# Substitutions in a nanobody designed against PhnH

The target was the bacterial phosphonate C-P lyase system protein PhnH.

Target sequence: MRIPLQASASLSFQHQQARAYRTLLMAFAYPARLQQLEVGAMQACIDCLLDTATRVALSVGSHAWCERILATGAMLSSQPEWVFAGPALADLDSIPTGSREVPEEGATVVIGVEALSETALHTPGELCIGARGAGLKEPTLLFVSGLKRGVIEHHQAWHGEYPCGVDLLLCAGRQVVALPRHLTLELR

Starting nanobody (both chains numbered sequentially): QVQLVETGGGLVQAGGSLRLSCAASGRPISDYIMAWFRQAPGTEREFVALIFDDGLALYADSVKGRFVISRDNDKNMAYLQMNSLKSEDTAIYYCGALDASKSVILVGSGSYDYWGQGTQVTVSS

Computed backbone of the complex, before any changes:
């Protein structure tokens, strides 16, 4: 029996999505290290991480992604698991950091940025982020353009009482990097 | 700088409909994201719906498919059409405005710069 062309394309899409999900998992397993996707990083985060059981919040800067986020069936909530934000996000204190009893209730903030690199970008206003912590053999540098420095500066403030905090997932084009709450981040 | 006044609340039987209006003055709403929140006694303000300056609308799960938010920038008005009302929809409904240039969380009531005084909606069983 031959599989119709439409069914074959559907299977190829499912495999692509599975590979994207594995790459996102690798981003958390190897924090502060760039991962390369076969599709847009923001698209991958939306398609792979959200479903009808997921609580999500949006910032004004995520307008371009609103329809795709809603199509996943995720629930808009003031107590989100995932926050999709633009690079100028200023409302940092409102993001859930979890509690000692339920630290997993700390949110992950997914932010679209202009560019990510492991070497200097040489663009105006780029940030150089020094990262250290579990999952890193030695201090690692990450360069970001199109992100307000306050987001990185606030990362420590989110940490509160261990193991509370907020994880960051930065997306640029087909590149993604995770900056989990356990890292120490320093702007250089 | 922006004043918001809600009208259209009242008593309605379950299954009925109401249309809330929010009249804005002081500034054109074309610069703002407009939203409706509601508050039942003993609770915090709860997000209901919002509409971007370009007309894209987002809804709380509890009202999706029953409520429709809209705006008329020429009249400086926002609206909430509420259909298939349930007793759980009983609350004071507040219109809010958020400067579209701010980078804040959309469903948090603390993000909104301006509020009306609210209009009571009571749904009897």
């Amino acid at each position: 029996m031959r599989i119709p062309l439409q069914a074959s394309a559907s299977l190829s899409f499912q495999h692509q999505q599975a590979r994207a999900y594995r790459t996102l998992l690798m981003a958390f397993a190897y924090p502060a290290r760039l991962q390369q996707l076969e599709v847009g990083a923001m698209q991958a985060c939306i398609d792979c991480l959200l479903d009808t059981a997921t609580r999500v919040a949006l910032s004004v800067g995520s307008h371009a992604w609103c329809e795709r986020i809603l199509a996943t069936g995720a629930m808009l909530s003031s107590q989100p698991e995932w926050v999709f934000a633009g690079p100028a996000l200023a409302d940092l204190d409102s993001i859930p950091t979890g509690s000692r009893e339920v630290p997993e209730e700390g949110a992950t903030v997914v932010i679209g940025v202009e560019a990510l690199s492991e070497t200097a970008l040489h663009t105006p206003g780029e940030l150089c982020i020094g990262a250290r912590g579990a999952g890193l053999k030695e201090p690692t540098l990450l360069f970001v353009s199109g992100l307000k420095r306050g987001v990185i500066e606030h990362h420590q403030a989110w940490h509160g009482e261990y193991p509370c905090g907020v994880d960051l997932l930065l997306c640029a084009g087909r590149q993604v990097v995770a900056l989990p709450r356990h890292l120490t981040l320093e702007l250089r | 700088q922006v004043q918001l006044v809600e009208t259209g609340g009242g008593l309605v039987q379950a299954g009925g409909s109401l249309r809330l209006s929010c009249a804005a003055s002081g500034r054109p709403i074309s610069d703002y994201i407009m939203a409706w929140f509601r508050q039942a006694p003993g609770t915090e303000r709860e997000f209901v719906a919002l509409i971007f300056d370009d007309g894209l609308a987002l809804y709380a799960d509890s009202v999706k498919g029953r409520f429709v938010i809209s705006r008329d920038n020429d009249k400086n008005m926002a609206y909430l059409q509420m259909n298939s009302l349930k007793s759980e929809d009983t609350a004071i409904y507040y219109c809010g405005a958020l400067d579209a240039s701010k980078s804040v969380i959309l469903v948090g009531s603390g993000s909104y710069d301006y509020w009306g005084q609210g209009t009571q909606v009571t749904v009897s069983s």

All structures and outcomes below are computed predictions, and none has been tested experimentally.

## 1. CDR3 position 104

V to G at position 104 yielded a binder predicted to be looser. Glycine kept the backbone hydrogen bond with target V60 but lost valine's packing against target D91. Binder S103 also lost its backbone bond with target A90, suggesting that a side chain here helped steady the loop.

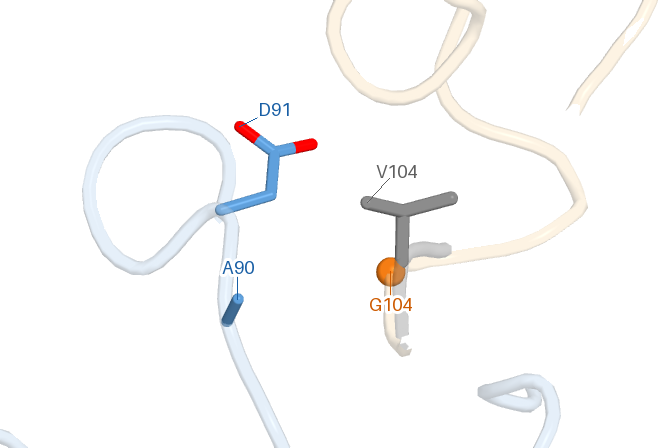
V to G at position 104 near target A90 and D91, with the old side chain gray, the new one orange and target residues blue. In every panel, a dashed line is a polar contact in that particular model; the text counts only contacts that most of the models share.

## 2. CDR2 position 53

Changing D to W at position 53 produced a predicted improvement in binding. Aspartate had made no stable contact, whereas tryptophan lay against target V60 and H63, probably covering them with its broad ring. Binder I105 also gained a backbone hydrogen bond to target D91. This variant became the parent sequence.

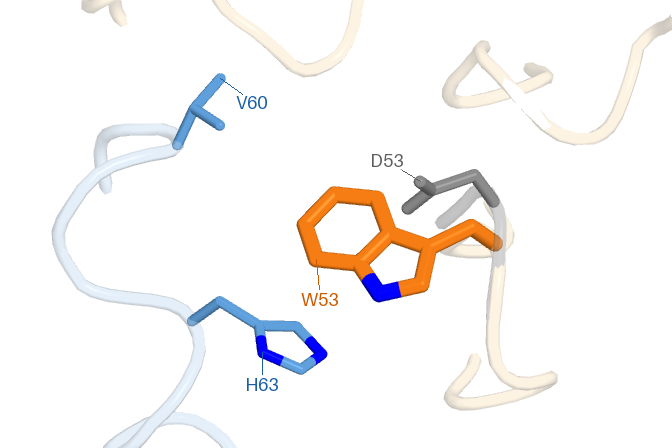
D to W at position 53, with target V60 and H63.

## 3. CDR3 position 106

With L to F at position 106, predicted binding fell. Phenylalanine preserved the backbone bond with target L58 and the packing on target L58 and S59, but lost V60. Although neighboring I105 gained contacts, the rigid ring apparently fitted less well than leucine.

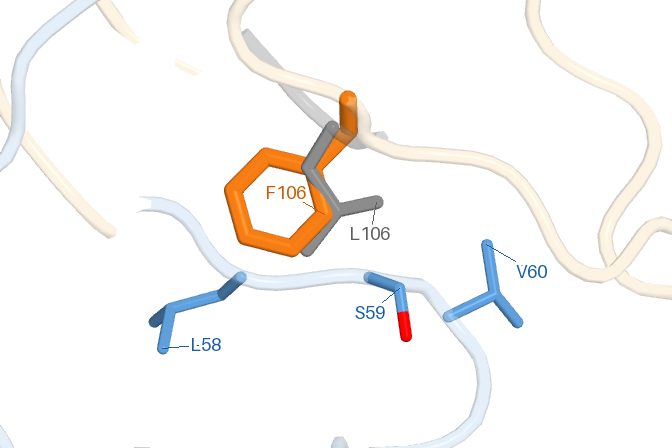
L to F at position 106, with target L58, S59 and V60.

## 4. Positions 53 and 101

W to D at position 53, applied with S to E at position 101, yielded a looser binder in the model. The reversion removed tryptophan's contacts with target V60 and H63, while neither residue at CDR3 position 101 engaged the target steadily. Given variant 2, losing tryptophan was the likelier cause.

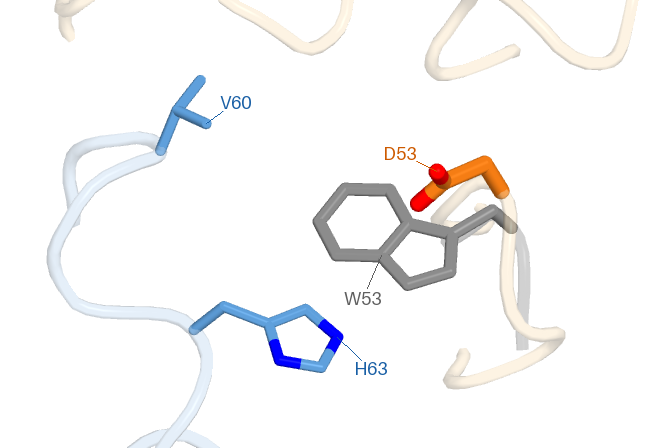
W to D at position 53, with target V60 and H63.

## 5. CDR2 position 52

Changing F to I at position 52 caused a large predicted loss of binding. Phenylalanine had rested on H63 and C66 of a target helix, whereas isoleucine only grazed H63. Binder S103 and V104 also lost backbone bonds, suggesting that the ring helped seat the wider interface.

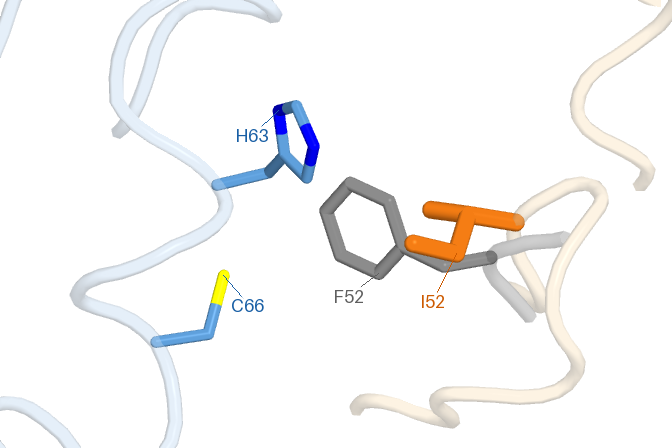
F to I at position 52, with target H63 and C66.

## 6. CDR3 position 104

With V to H at position 104, predicted binding stayed about level. Like valine, histidine made a backbone bond with target V60 and packed against D91, so the site appeared to tolerate a larger, more polar residue. The parent sequence was retained.

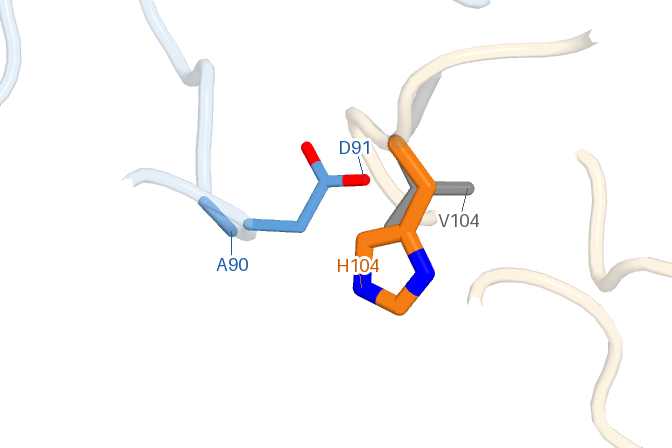
V to H at position 104, with target A90 and D91.

## 7. Positions 54 and 105

D to F at position 54, together with I to A at position 105, yielded a far looser predicted binder. In the parent sequence, D54 of CDR2 had hydrogen-bonded to target H63, and I105 of CDR3 had packed against target S59, L89 and D91. The variant could not be placed reliably on the target, so its contacts were unknown and neither substitution could be singled out.

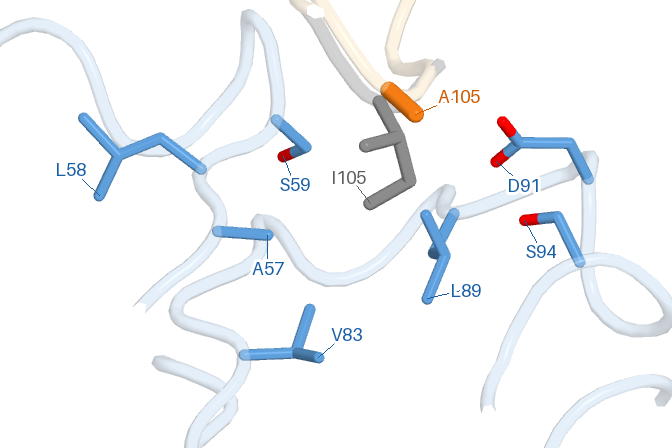
I to A at position 105, overlaid on the parent sequence's pose, with target residues including S59, L89 and D91.

## 8. CDR2 position 52

Changing F to V at position 52 led to a large loss of computed binding. Valine still contacted target H63 but no longer reached C66. As with isoleucine, a branched aliphatic side chain seemed a poor replacement for the flat ring.

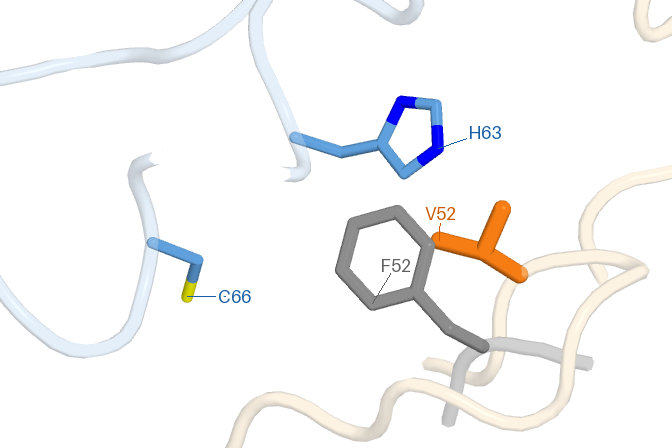
F to V at position 52, with target H63 and C66.

## 9. CDR3 position 110

With G to N at position 110, predicted binding stayed about level. Neither residue made a lasting contact with the target, and the substitution was not kept.

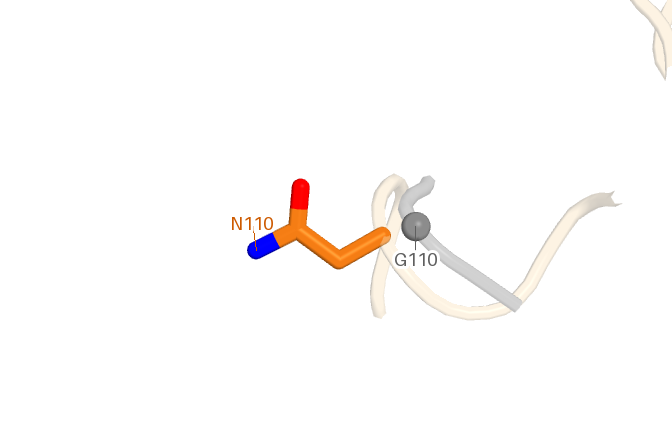
G to N at position 110, with no target residue close enough to draw.

## 10. CDR2 position 58

L to A at position 58 yielded a binder predicted to be tighter. Leucine had contacted target L70 and L76, and alanine kept only L70. In CDR3, I105 gained target V83 and V107 gained S77, but binder I33 and L106 lost target V60. The smaller residue may have let the loops settle differently, although these mixed changes did not clearly explain the gain. This variant became the parent sequence.

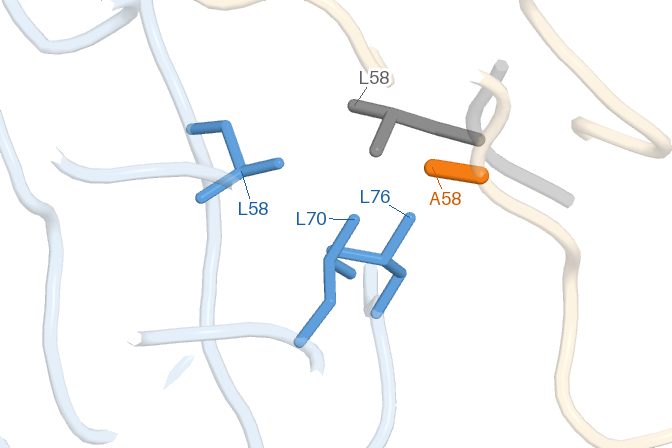
L to A at binder position 58, with target L58, L70 and L76.

## 11. Positions 57 and 104

Combining A to P at position 57 with V to G at position 104 produced essentially no change in predicted binding. Proline in CDR2, like alanine, only brushed target L70. Glycine lost the backbone bond with target V60 and the packing on D91, and binder S103 lost hydrogen bonds, while I105 gained target L89. The contacts did not explain why glycine was tolerated here but not in variant 1. Neither substitution was kept.

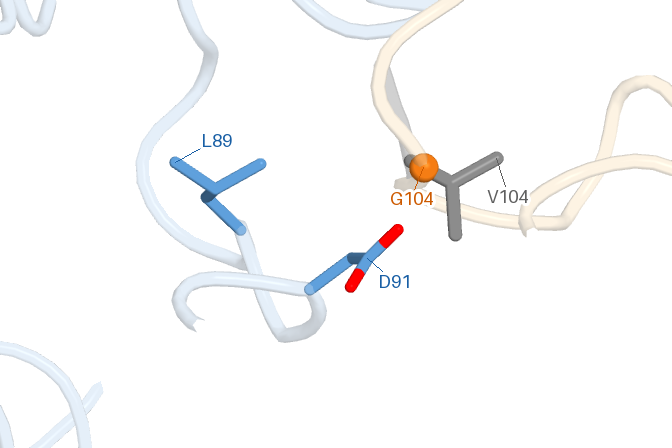
V to G at position 104, with target L89 and D91.

## 12. CDR3 position 110

With G to S at position 110, modelled binding stayed about level. Serine, like glycine and asparagine, did not engage the target, and the parent sequence was unchanged.

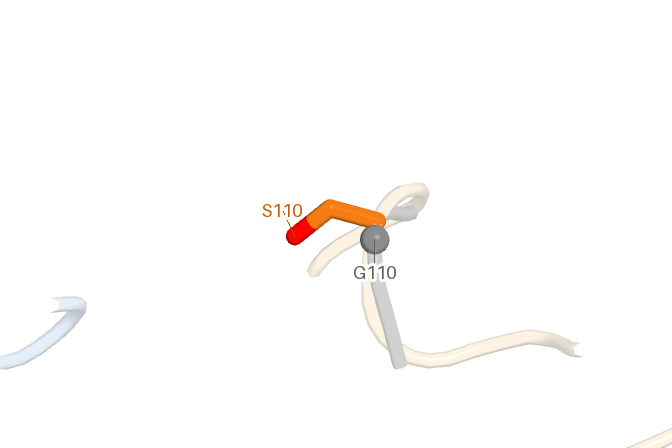
G to S at position 110, with no target residue within drawing range.

## 13. CDR2 position 56

L to Y at position 56 yielded a looser predicted binder. Tyrosine kept leucine's contacts with target C66 and E67 and added L70. However, binder A58 lost that same L70, and binder S103 and I105 lost hydrogen bonds to target A88 and D91, respectively. The bulkier ring may have shifted the binder on the helix.

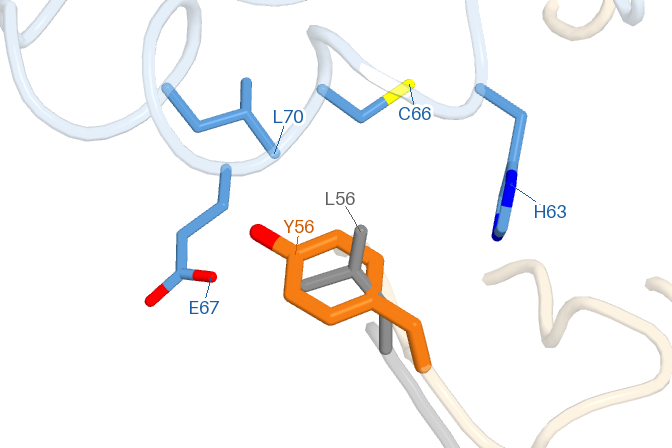
L to Y at position 56, with target H63, C66, E67 and L70.

## 14. Positions 57 and 103

Combining A to S at position 57 with S to P at position 103 brought a predicted loss of binding. Position 57 remained only marginally in contact with target L70. In CDR3, proline kept the backbone bond with target A90 but lost serine's hydrogen bonds to the backbone of target A88 and L89. That loss was a plausible cause, though the substitutions were not separated.

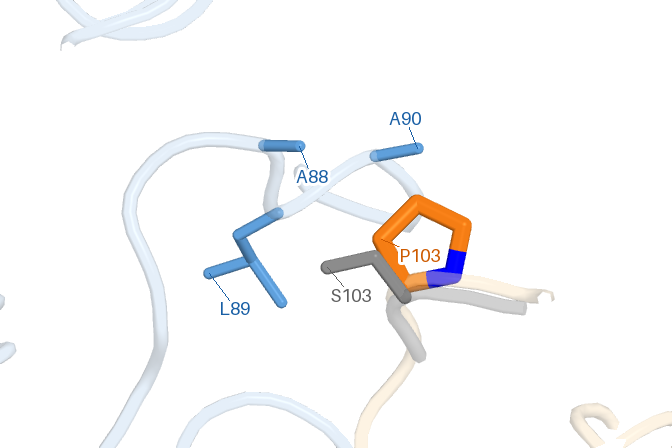
S to P at position 103, with target A88, L89 and A90.

## 15. CDR2 position 52

With F to S at position 52, predicted binding fell sharply. Serine held neither target H63 nor C66, and nearby binder D54 lost its hydrogen bond to H63. The small polar residue presumably left the ring's space unfilled.

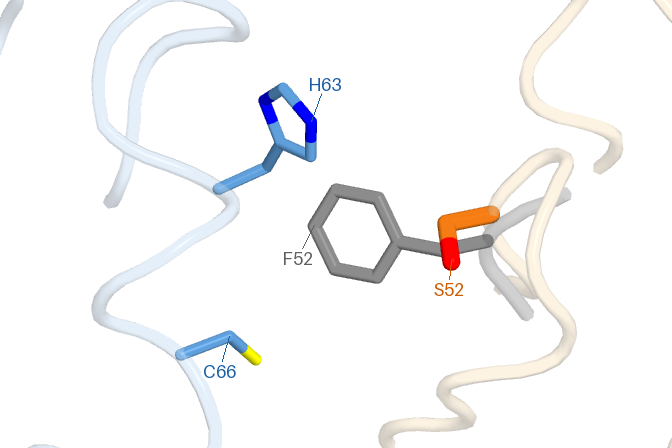
F to S at position 52, with target H63 and C66.

## 16. Positions 52 and 108

F to Y at position 52, applied with G to F at position 108, yielded a tighter binder in the model. Tyrosine preserved the packing on target H63 and C66 and added a hydrogen bond to the backbone of target S59, presumably through its hydroxyl. In CDR3, phenylalanine reached target S78 and S94, where glycine had made no stable contact. Either substitution could have contributed, and both entered the parent sequence.

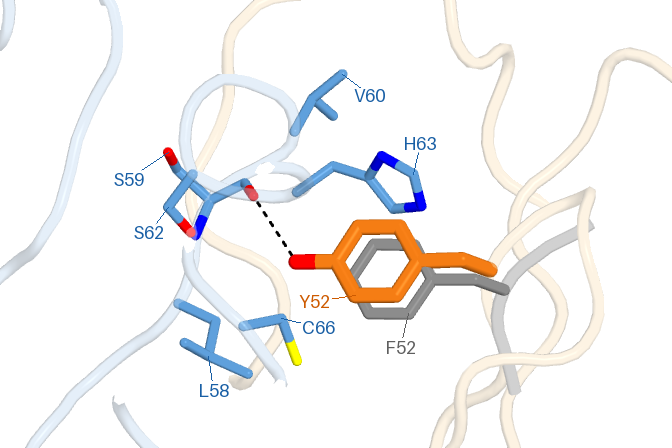
F to Y at position 52, with target residues including S59, H63 and C66.

## 17. CDR3 position 103

Changing S to V at position 103 caused a large predicted loss of binding. Valine retained the packing on target A88 and L89 and the backbone bond with A90, but lacked a hydroxyl to bond with the A88 and L89 backbone. Together with the proline variant, this suggested that the target loop favored a small polar partner.

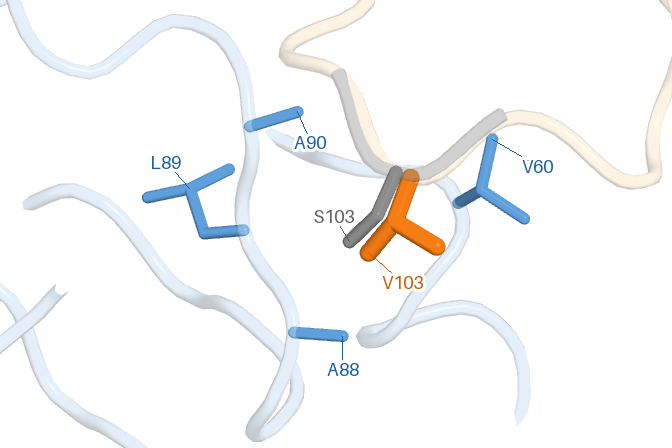
S to V at position 103, with target A88, L89 and A90.

## Final design and target preferences

Variant 16 was the best design, with a confidently modelled interface and far better predicted binding than the start. It carried Y52, W53, A58 and F108.

Final sequence: QVQLVETGGGLVQAGGSLRLSCAASGRPISDYIMAWFRQAPGTEREFVALIYWDGLAAYADSVKGRFVISRDNDKNMAYLQMNSLKSEDTAIYYCGALDASKSVILVFSGSYDYWGQGTQVTVSS

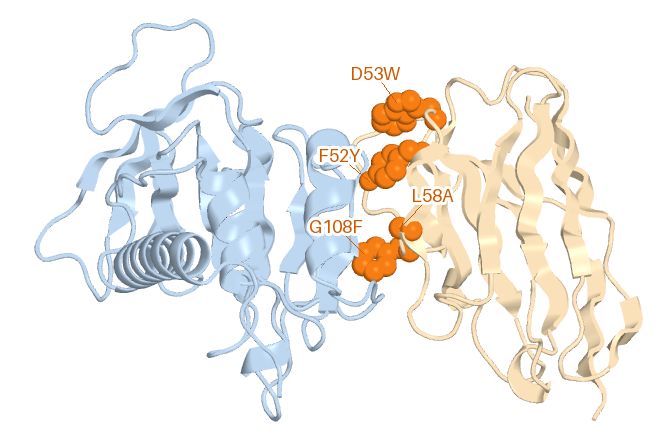
The final complex, with the target pale blue, the binder pale orange and side chains differing from the start as orange spheres.

The predictions favored aromatic residues at binder positions 52 and 53, covering target V60, H63 and C66. Beside them, leucine was preferred to tyrosine at 56, and alanine to leucine at 58. In CDR3, they favored serine at 103 for the target A88–A90 backbone, valine or histidine at 104, and leucine at 106 against the strand at target L58. F108 added packing on target S78 and S94, but was assessed only alongside Y52.

The predictions argued against non-aromatic residues at 52, valine or proline at 103, phenylalanine at 106, and replacing D54 and I105 together. Glycine at 104 gave mixed results, and the small polar residues tried at 110 made no appreciable difference.